The target is a DUF433 domain-containing protein from the Terrabacteria group.

Target sequence: MTLTVVAETAPLRENDGVMLVGNTRVPLDTVITVFNQGMTAEEIVCRYPSLNLADVYGTISFYLNHQEEVEIYLEKRRRQSQEIRVMNQTRFDSKVLRDRLLARKTDY

Starting antibody Fv, with the heavy chain (HC) and light chain (LC) each numbered sequentially: VH: EVQLQQSGAELVRPGASVKLSCTASGFTITEYGIHWVKQRPEQGLEWIGRIFPKLSSARYAPKFQDKATITADTSSNTAYLQLSSLTSEDTAVYYCTRWYEDYYLLDAYWGQGTTLTVSS VL: DIQMTQTTSSLSASLGDRVTISCRASQDVRYNLNWYQQKPDGTVKLLIYYADYLRSGVPSRFSGSGSGTDYSLTISNLEQEDIATYFCQQAYRAAFTFGGGTKLEIK

A model of the two together, with the target as the first chain:
């Protein structure tokens, strides 16, 4: 009896410039941020129940093997979010900005 | 309104243990991380650790691994910090904080602090 | 652990001044840098998160800047209520360490 070893594709998909984990709406951004803060994969799944554990470990593995590339991606994403927040404050009050950020939260 | 109400000041003897409490109102602690921070006079702030109450999962800074135990009781919406084998180095103000974070939003609310005095 | 350094332990400034408080990390924290205000009564509030995001309800005279290992908090048009100690904190990797604080006094 022989175990066949194959390369696994990272459980990431792109939607409109945003990398998402598995078949969920949870961004790569979220998983890596909380992982760096010391959450285990099990805690991550508990907090974001749409994720499955294998996809979380696969995402972490991809990050650990591609740290610089992923960090560059995350920095670009953060700057995009900052630009949206600043734009909304100059046209709308902070309530509008918070509502848009909370709408992103509910997609998790 | 989000509030964290901490237990009152404690005066304890060296070698004893103490359990400090942090009761949440305006939110349910199971949806957040609860962190504990120590502040001694003329010393900065020190992160002790945190708990995710939903899993009863606590993590500690290495310095506090053998000193502190963080727990939560979801039925009373309360987090606890237990400190063991107290010495004068444990005399400090202890804060609990509620953390929310994703990549785009971080927020933190702090309790009022609890003064612990360890004295002969 | 990532060490956070605030080399200025105290500052004196006049009302209406612009002051800048510096914070340095021992390694790149990728904008995961918070600023807190501790009033003399011990009350602590978050001011700035992700280096330059102003928390809702914080006066716009507060701002953050920086990248990599070097970050700053700026207070423009200094007011009496700004008497406090200011702490930076990295939130990049646990343990989430703090700077030693900068005590701001109005002369």
């Amino acid at each position: 009896m022989t175990l066949t070893v194959v390369a696994e594709t990272a459980p990431l998909r792109e939607n409109d410039g945003v990398m998402l984990v598995g078949n969920t709406r949870v961004p790569l951004d979220t998983v890596i941020t909380v992982f760096n803060q010391g959450m285990t994969a099990e805690e991550i799944v508990c907090r974001y129940p749409s994720l499955n554990l294998a996809d979380v470990y696969g995402t972490i593995s991809f990050y650990l093997n591609h740290q610089e590339e992923v960090e560059i991606y995350l920095e670009k994403r953060r700057r995009q979010s900052q630009e949206i927040r600043v734009m909304n404050q100059t046209r709308f009050d902070s309530k509008v900005l918070r509502d848009r950020l909370l709408a992103r939260k509910t997609d998790y | 309104e989000v509030q964290l109400q901490q237990s009152g000041a404690e005066l304890v003897r060296p070698g004893a243990s103490v359990k400090l409490s942090c009761t949440a109102s305006g939110f349910t602690i199971t949806e957040y991380g609860i962190h504990w921070v120590k502040q001694r006079p003329e010393q900065g702030l020190e992160w002790i650790g945190r708990i995710f109450p939903k899993l009863s999962s606590a993590r500690y800074a290495p310095k506090f691994q053998d000193k502190a135990t963080i727990t939560a009781d979801t039925s009373s919406n309360t987090a606890y910090l237990q400190l063991s084998s107290l010495t004068s180095e444990d005399t400090a103000v202890y804060y609990c904080t509620r953390w929310y974070e994703d990549y785009y939003l971080l927020d933190a609310y702090w309790g009022q602090g609890t003064t612990l005095t360890v004295s002969s | 652990d990532i060490q956070m350094t605030q080399t200025t332990s105290s500052l004196s400034a006049s009302l209406g001044d612009r002051v800048t408080i510096s914070c340095r990390a021992s390694q790149d924290v990728r904008y995961n840098l918070n600023w807190y205000q501790q009033k003399p009564d011990g009350t602590v509030k978050l001011l700035i998160y992700y280096a330059d995001y102003l928390r809702s309800g914080v006066p716009s005279r507060f701002s953050g800047s920086g990248s990599g290992t070097d970050y700053s908090l700026t207070i423009s048009n200094l007011e009496q209520e700004d008497i406090a100690t200011y702490f930076c904190q990295q939130a990049y990797r646990a343990a989430f360490t703090f700077g030693g604080g900068t005590k701001l006094e109005i002369k």

Every structure and binding effect described here was inferred by computation, and none was measured.

Round one combined HC Y100L + LC Y53R. The HC tyrosine, in CDR-H3, lay against target K105, and the LC tyrosine, in CDR-L2, against target Q82 and R85. Predicted binding was stronger, and the pair became the incumbent. The new leucine found no steady partner, and the arginine sat near the like charges of target R78 and R85. These contacts did not explain the gain, and neither mutation could be credited alone.

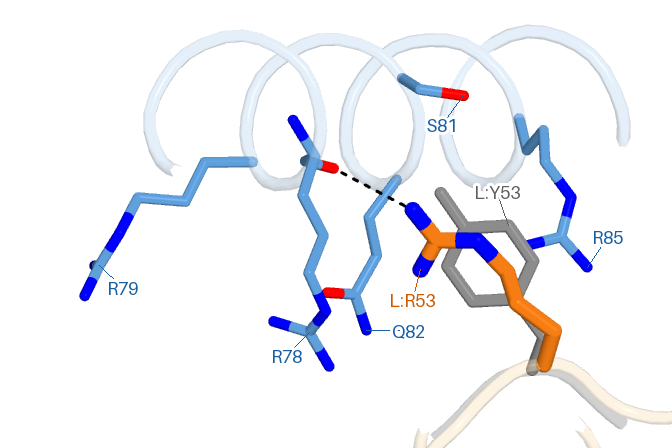
LC Y53R near target R78, Q82 and R85, with the old side chain gray, the new one orange and target residues blue. Each close-up shows one of several predicted models, with close polar atoms joined by dashes; some don't hold up in repeat predictions, and the text doesn't count them.

Round two shortened an acid in CDR-H3 with HC E101D. The glutamate only grazed target V34, Q37, M39 and R47. The prediction hardly moved, and the incumbent stayed. Aspartate made hydrogen bonds with target Q37 and Y48, but these apparently offered no net advantage.

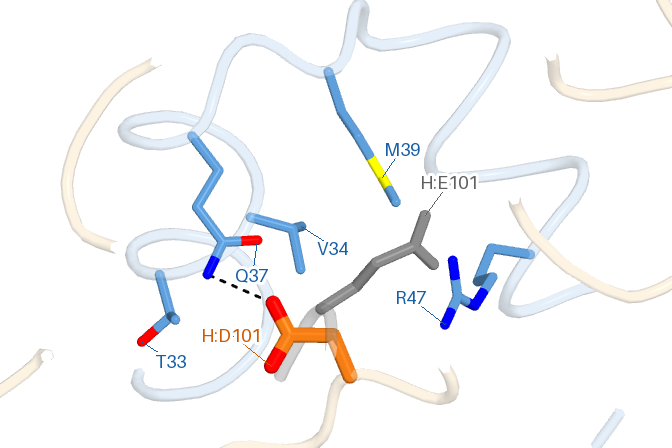
HC E101D with target V34, Q37, M39 and R47.

Round three paired HC G33L + LC F96T. The glycine in CDR-H1 had no lasting contact, while the phenylalanine in CDR-L3 rested on target Q37. The modelled interface improved, and both mutations were carried forward. The binder shifted, with the leucine settling on target M39 and the threonine making no stable contact. Hydrogen bonds formed from HC R50 to the target G38 backbone, from the HC L100 backbone to target Q37, and between the backbones of LC A94 and target N36. Covering a methionine with leucine was a plausible hydrophobic gain, though the smaller LC residue may also have helped the binder reseat.

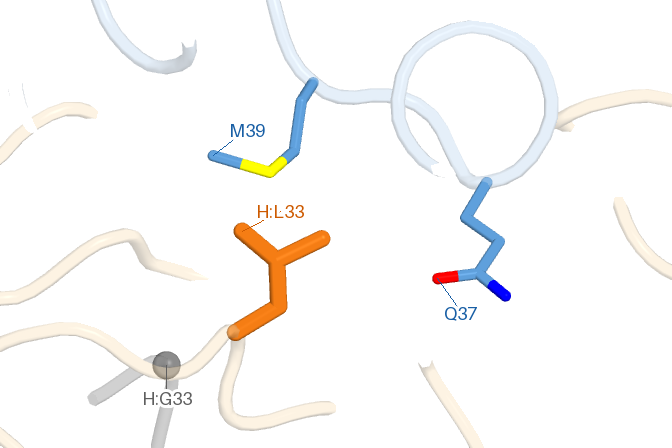
HC G33L beside target Q37 and M39.

In round four came HC L33Y + LC R53Y. The leucine had covered target M39, and the arginine had leaned on and hydrogen-bonded to target Q82, close to the like charge of R79. This design came out far behind in the prediction. HC Y33 reached target M39 and E43, and LC Y53 still touched Q82 without the hydrogen bond. The pose moved, however, and HC F52 lost target M39. A ring at HC 33 may have been too bulky, but the LC mutation could have shared the blame.

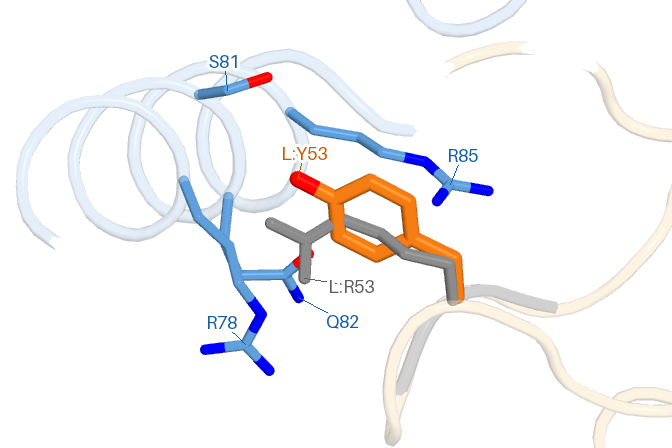
LC R53Y with target R78, Q82 and R85, the old binder laid onto the new pose.

Round five tried HC R50K + HC Y104I. The arginine, in CDR-H2, held both a salt bridge to target E43 and a hydrogen bond to the G38 backbone, while the CDR-H3 tyrosine lay on target S81. Predicted binding weakened. Lysine kept only the salt bridge, and isoleucine merely brushed the target. Arginine's broad head group may serve two partners more easily, although the two mutations were not separated.

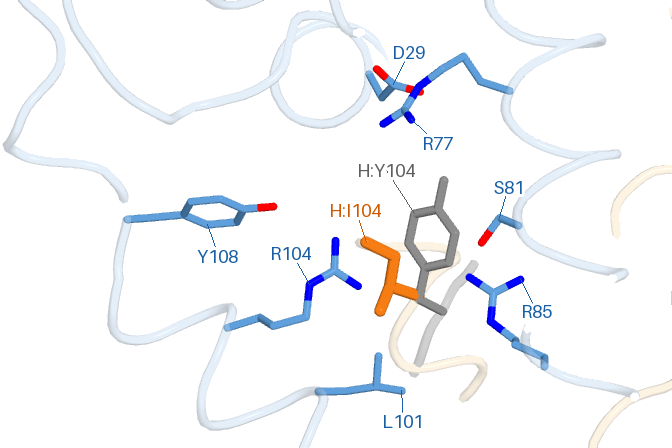
HC Y104I among target R77, S81, R85 and L101.

Round six made a single mutation in CDR-L2, LC D52Q, at an aspartate that only just reached target R79. The modelled interface deteriorated. Glutamine had no steady contact, and the backbone bond between LC A94 and target N36 disappeared. A negative charge may have been useful near this arginine-rich helix even without a firm salt bridge.

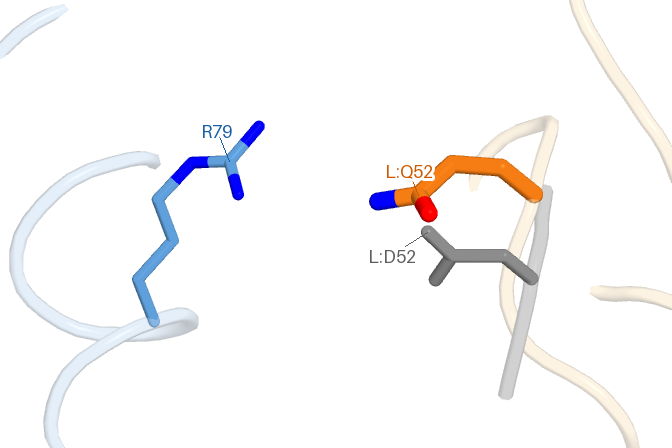
LC D52Q near target R79.

Round seven brought HC F52H + LC R53L. The phenylalanine, in CDR-H2, spanned target M39, E43 and C46, and the arginine was bonded to target Q82. Predicted binding was much weaker. Histidine retained target E43 and C46 but lost M39, while leucine lay against target R79 in place of Q82. A smaller, more polar ring probably suited the sulfur-containing patch less well, though the lost LC hydrogen bond could also have mattered.

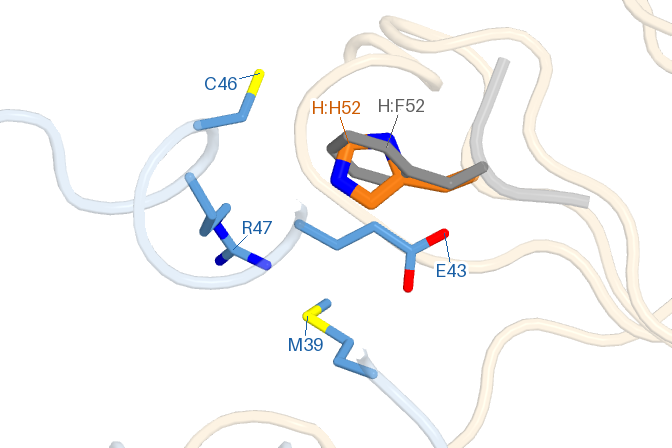
HC F52H against target M39, E43 and C46.

Round eight joined HC R50K + LC R53Q, replacing the arginine that linked target G38 and E43 and the one that engaged target Q82. The variant fell behind in the prediction. This time lysine kept both interactions, and glutamine hydrogen-bonded to target Q82 and R85, although LC A94 lost its bond to target N36. The local contacts gave little reason for the decline. Both designs with HC K50 had now lost ground, which cast suspicion on lysine without isolating it.

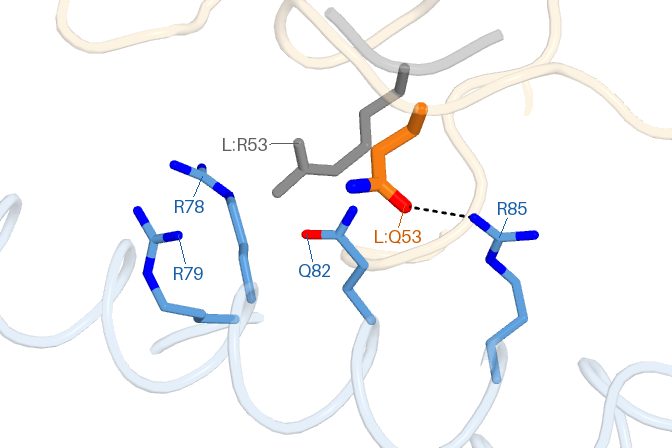
LC R53Q with target R78, R79, Q82 and R85.

Round nine removed a CDR-H3 ring with HC Y103G. The tyrosine had rested on target R78. Predicted binding was essentially unchanged, so the incumbent kept its tyrosine. The glycine backbone hydrogen-bonded to target R78, perhaps making up for the lost packing.

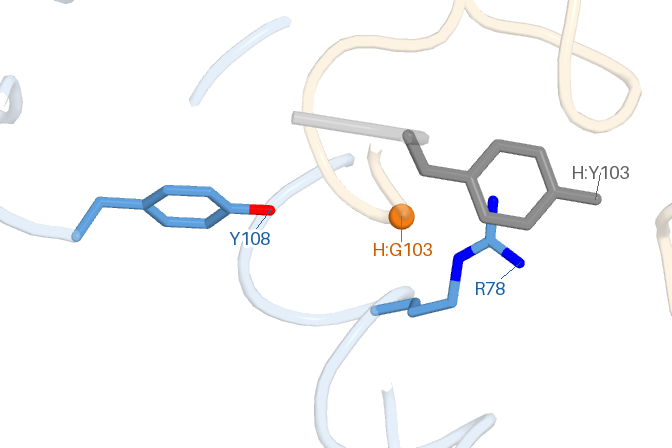
HC Y103G with target R78 and Y108, the old binder laid onto the new pose.

Round ten did the same next door with HC Y104G, where the tyrosine lay on target S81. This design came out ahead in the prediction and became the incumbent. Glycine itself only skimmed target R78 and R85, but its surroundings rearranged. HC W99 now lay on target Q37, HC L100 on V34 and HC L55 on E42. HC L100 gave up its bond to target Q37, and HC E101 gave up a salt bridge to target R47. Losing the ring, or gaining glycine's flexibility, probably let CDR-H3 settle more closely.

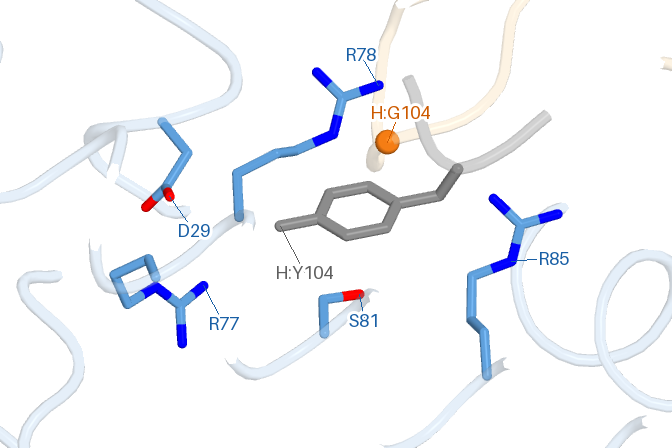
HC Y104G near target R77, R78, S81 and R85.

Round eleven returned to HC E101D. By now the glutamate formed a salt bridge with target R78, and its backbone bonded to target Q37. This time predicted binding was weaker. Aspartate made neither interaction and only grazed target R47, while HC W99 came off target Q37 and HC L100 off M39 and R47. A shortening that was harmless when the glutamate was loosely engaged seemed costly once its reach was needed.

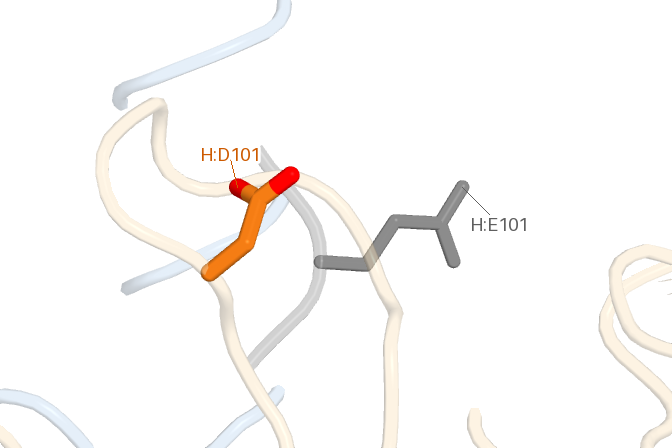
HC E101D, with the old binder laid onto the new pose and no target residue close enough to draw.

Round twelve tested HC E101D + LC A94L. The glutamate had engaged target Q37 and R78, and the alanine in CDR-L3 had paired backbone to backbone with target N36. The modelled interface deteriorated sharply. Aspartate behaved as before, while leucine pressed on target G38 and lost the N36 bond. Since aspartate alone had cost less, the extra damage pointed to leucine, whose bulk probably kept the backbones apart.

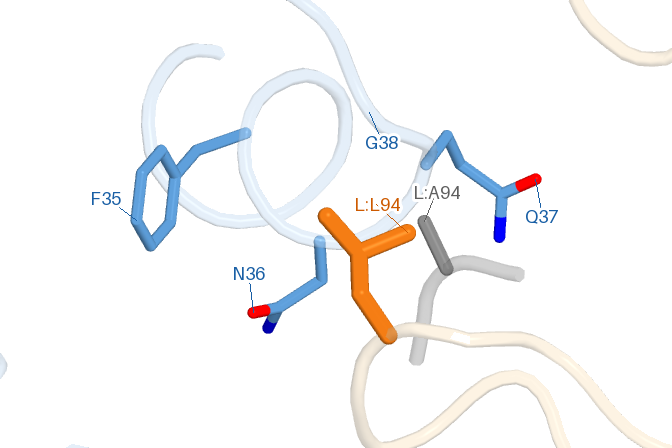
LC A94L beside target F35, N36, Q37 and G38.

Round thirteen put a ring in place of the glutamate that reached target Q37 and R78, with HC E101H. The design finished far behind in the prediction. Histidine made only glancing contact with target V34, Q37 and Y48, and the packing of HC L55, W99 and L100 suffered. Without a negative charge, it presumably could not tether the loop to target R78.

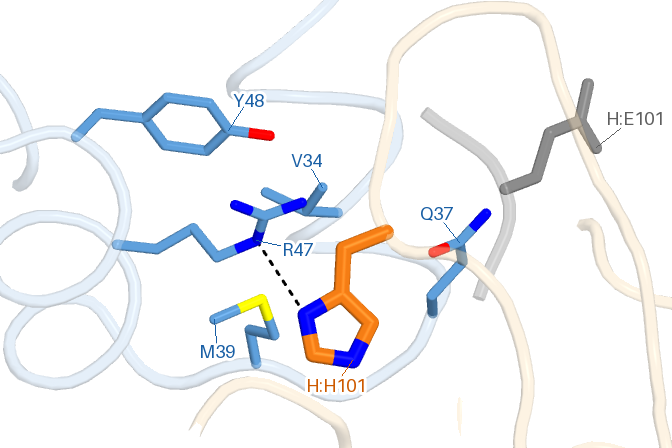
HC E101H with target V34, Q37 and Y48, the old binder laid onto the new pose.

Round fourteen moved to CDR-H2 with HC S57N, at a serine hydrogen-bonded to target E43. The modelled interface neither improved nor deteriorated, and serine was retained. Asparagine kept the bond, suggesting that either small polar donor could do the job.

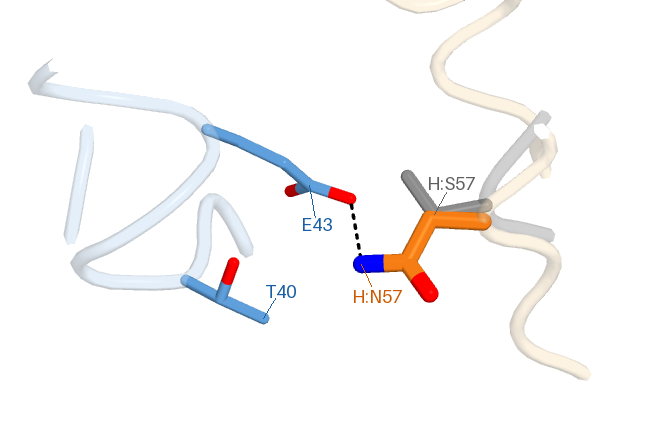
HC S57N near target T40 and E43.

Round fifteen combined HC E101K + LC A94V, again replacing the partner of target Q37 and R78 and the partner of target N36. Predicted binding dropped steeply. The pose shifted, lysine scarcely reached target R47, and valine only brushed the target from F35 to G38, without the backbone bond. Reversing a charge near target arginines and adding a branched side chain at a close backbone contact were both plausible causes.

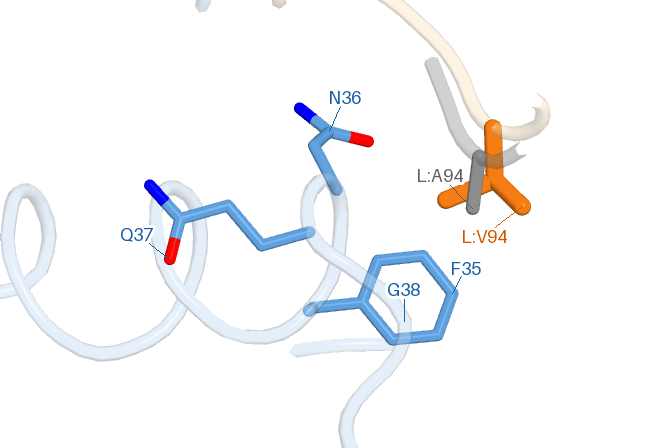
LC A94V alongside target F35, N36, Q37 and G38.

Round sixteen restored a starting residue with HC L100Y. The leucine was by then nestled against target V34, M39 and R47. The reversion came out behind in the prediction. Tyrosine found no stable contact, and its neighbors suffered: HC W99 and E101 lost their holds on target Q37, and HC D102 lost a salt bridge to target R47. In this setting, the compact aliphatic side chain apparently fitted where the longer ring did not.

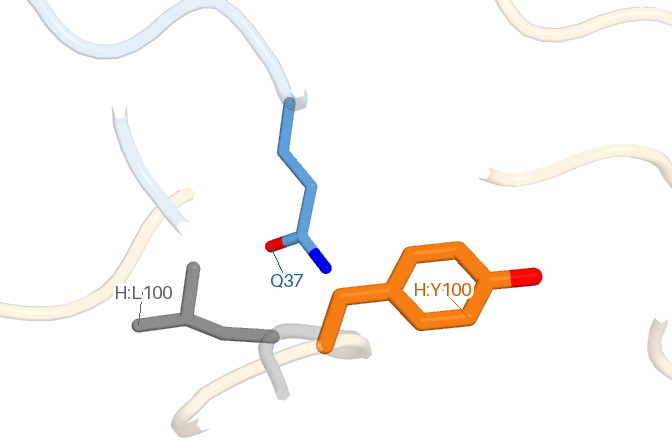
HC L100Y near target Q37, the old binder laid onto the new pose.

Round seventeen enlarged the leucine on target M39 with HC L33F. Predicted binding was weaker. Phenylalanine touched target M39 and E43, but HC F52 lost M39, HC L100 lost V34, and HC E101 lost its bond to Q37. Tyrosine here had also been accompanied by HC F52 leaving target M39, so an aromatic ring probably crowded its neighbors.

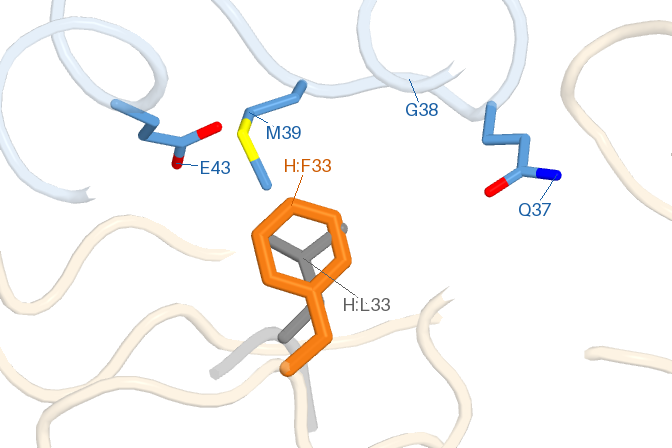
HC L33F with target Q37, G38, M39 and E43.

The best design overall was the incumbent from round ten, carrying HC G33L + HC Y100L + HC Y104G + LC Y53R + LC F96T. Its predicted binding was far stronger than that of the starting antibody, and its interface was modelled with confidence.

Final sequence: VH: EVQLQQSGAELVRPGASVKLSCTASGFTITEYLIHWVKQRPEQGLEWIGRIFPKLSSARYAPKFQDKATITADTSSNTAYLQLSSLTSEDTAVYYCTRWLEDYGLLDAYWGQGTTLTVSS VL: DIQMTQTTSSLSASLGDRVTISCRASQDVRYNLNWYQQKPDGTVKLLIYYADRLRSGVPSRFSGSGSGTDYSLTISNLEQEDIATYFCQQAYRAATTFGGGTKLEIK

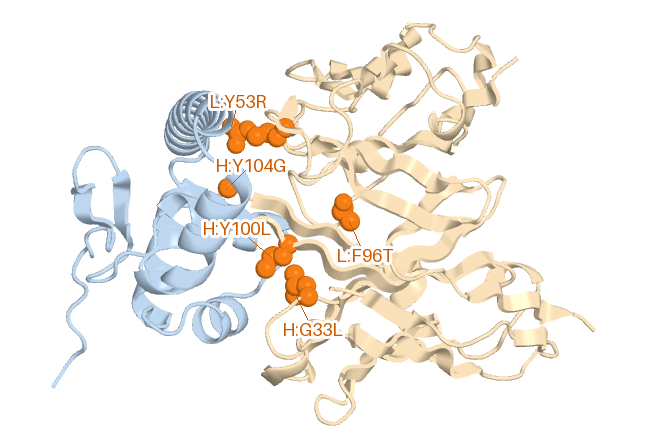
The whole final complex, with the target pale blue, the binder pale orange and the side chains that differ from the start as orange spheres.

Taken together, the predictions favored a snug hydrophobic cover over target V34, M39 and C46, supplied by leucines at HC 33 and HC 100 and phenylalanine at HC 52. Beside it, target E43 was best served by arginine at HC 50, with a small hydrogen-bond donor at HC 57. The target's basic residues were met by acids: glutamate at HC 101 for R78, aspartate at HC 102 for R47, and aspartate at LC 52 in the vicinity of R79.

The predictions also favored small residues where the binder needed room, with glycine at HC 104 and alanine at LC 94, whose backbone paired with target N36. LC R30, Y92 and R93 engaged the target's acidic E68, E71 and E75 in the final model, but were never varied. Arginine at LC 53 remained in the best design despite nearby positive charges, though its own contribution was never isolated.

The changes to avoid, by these predictions, were aromatic rings at HC 33 or HC 100, extra bulk at LC 94, loss of the acid at LC 52, and any shortening or loss of the acid at HC 101 once it had reached target R78.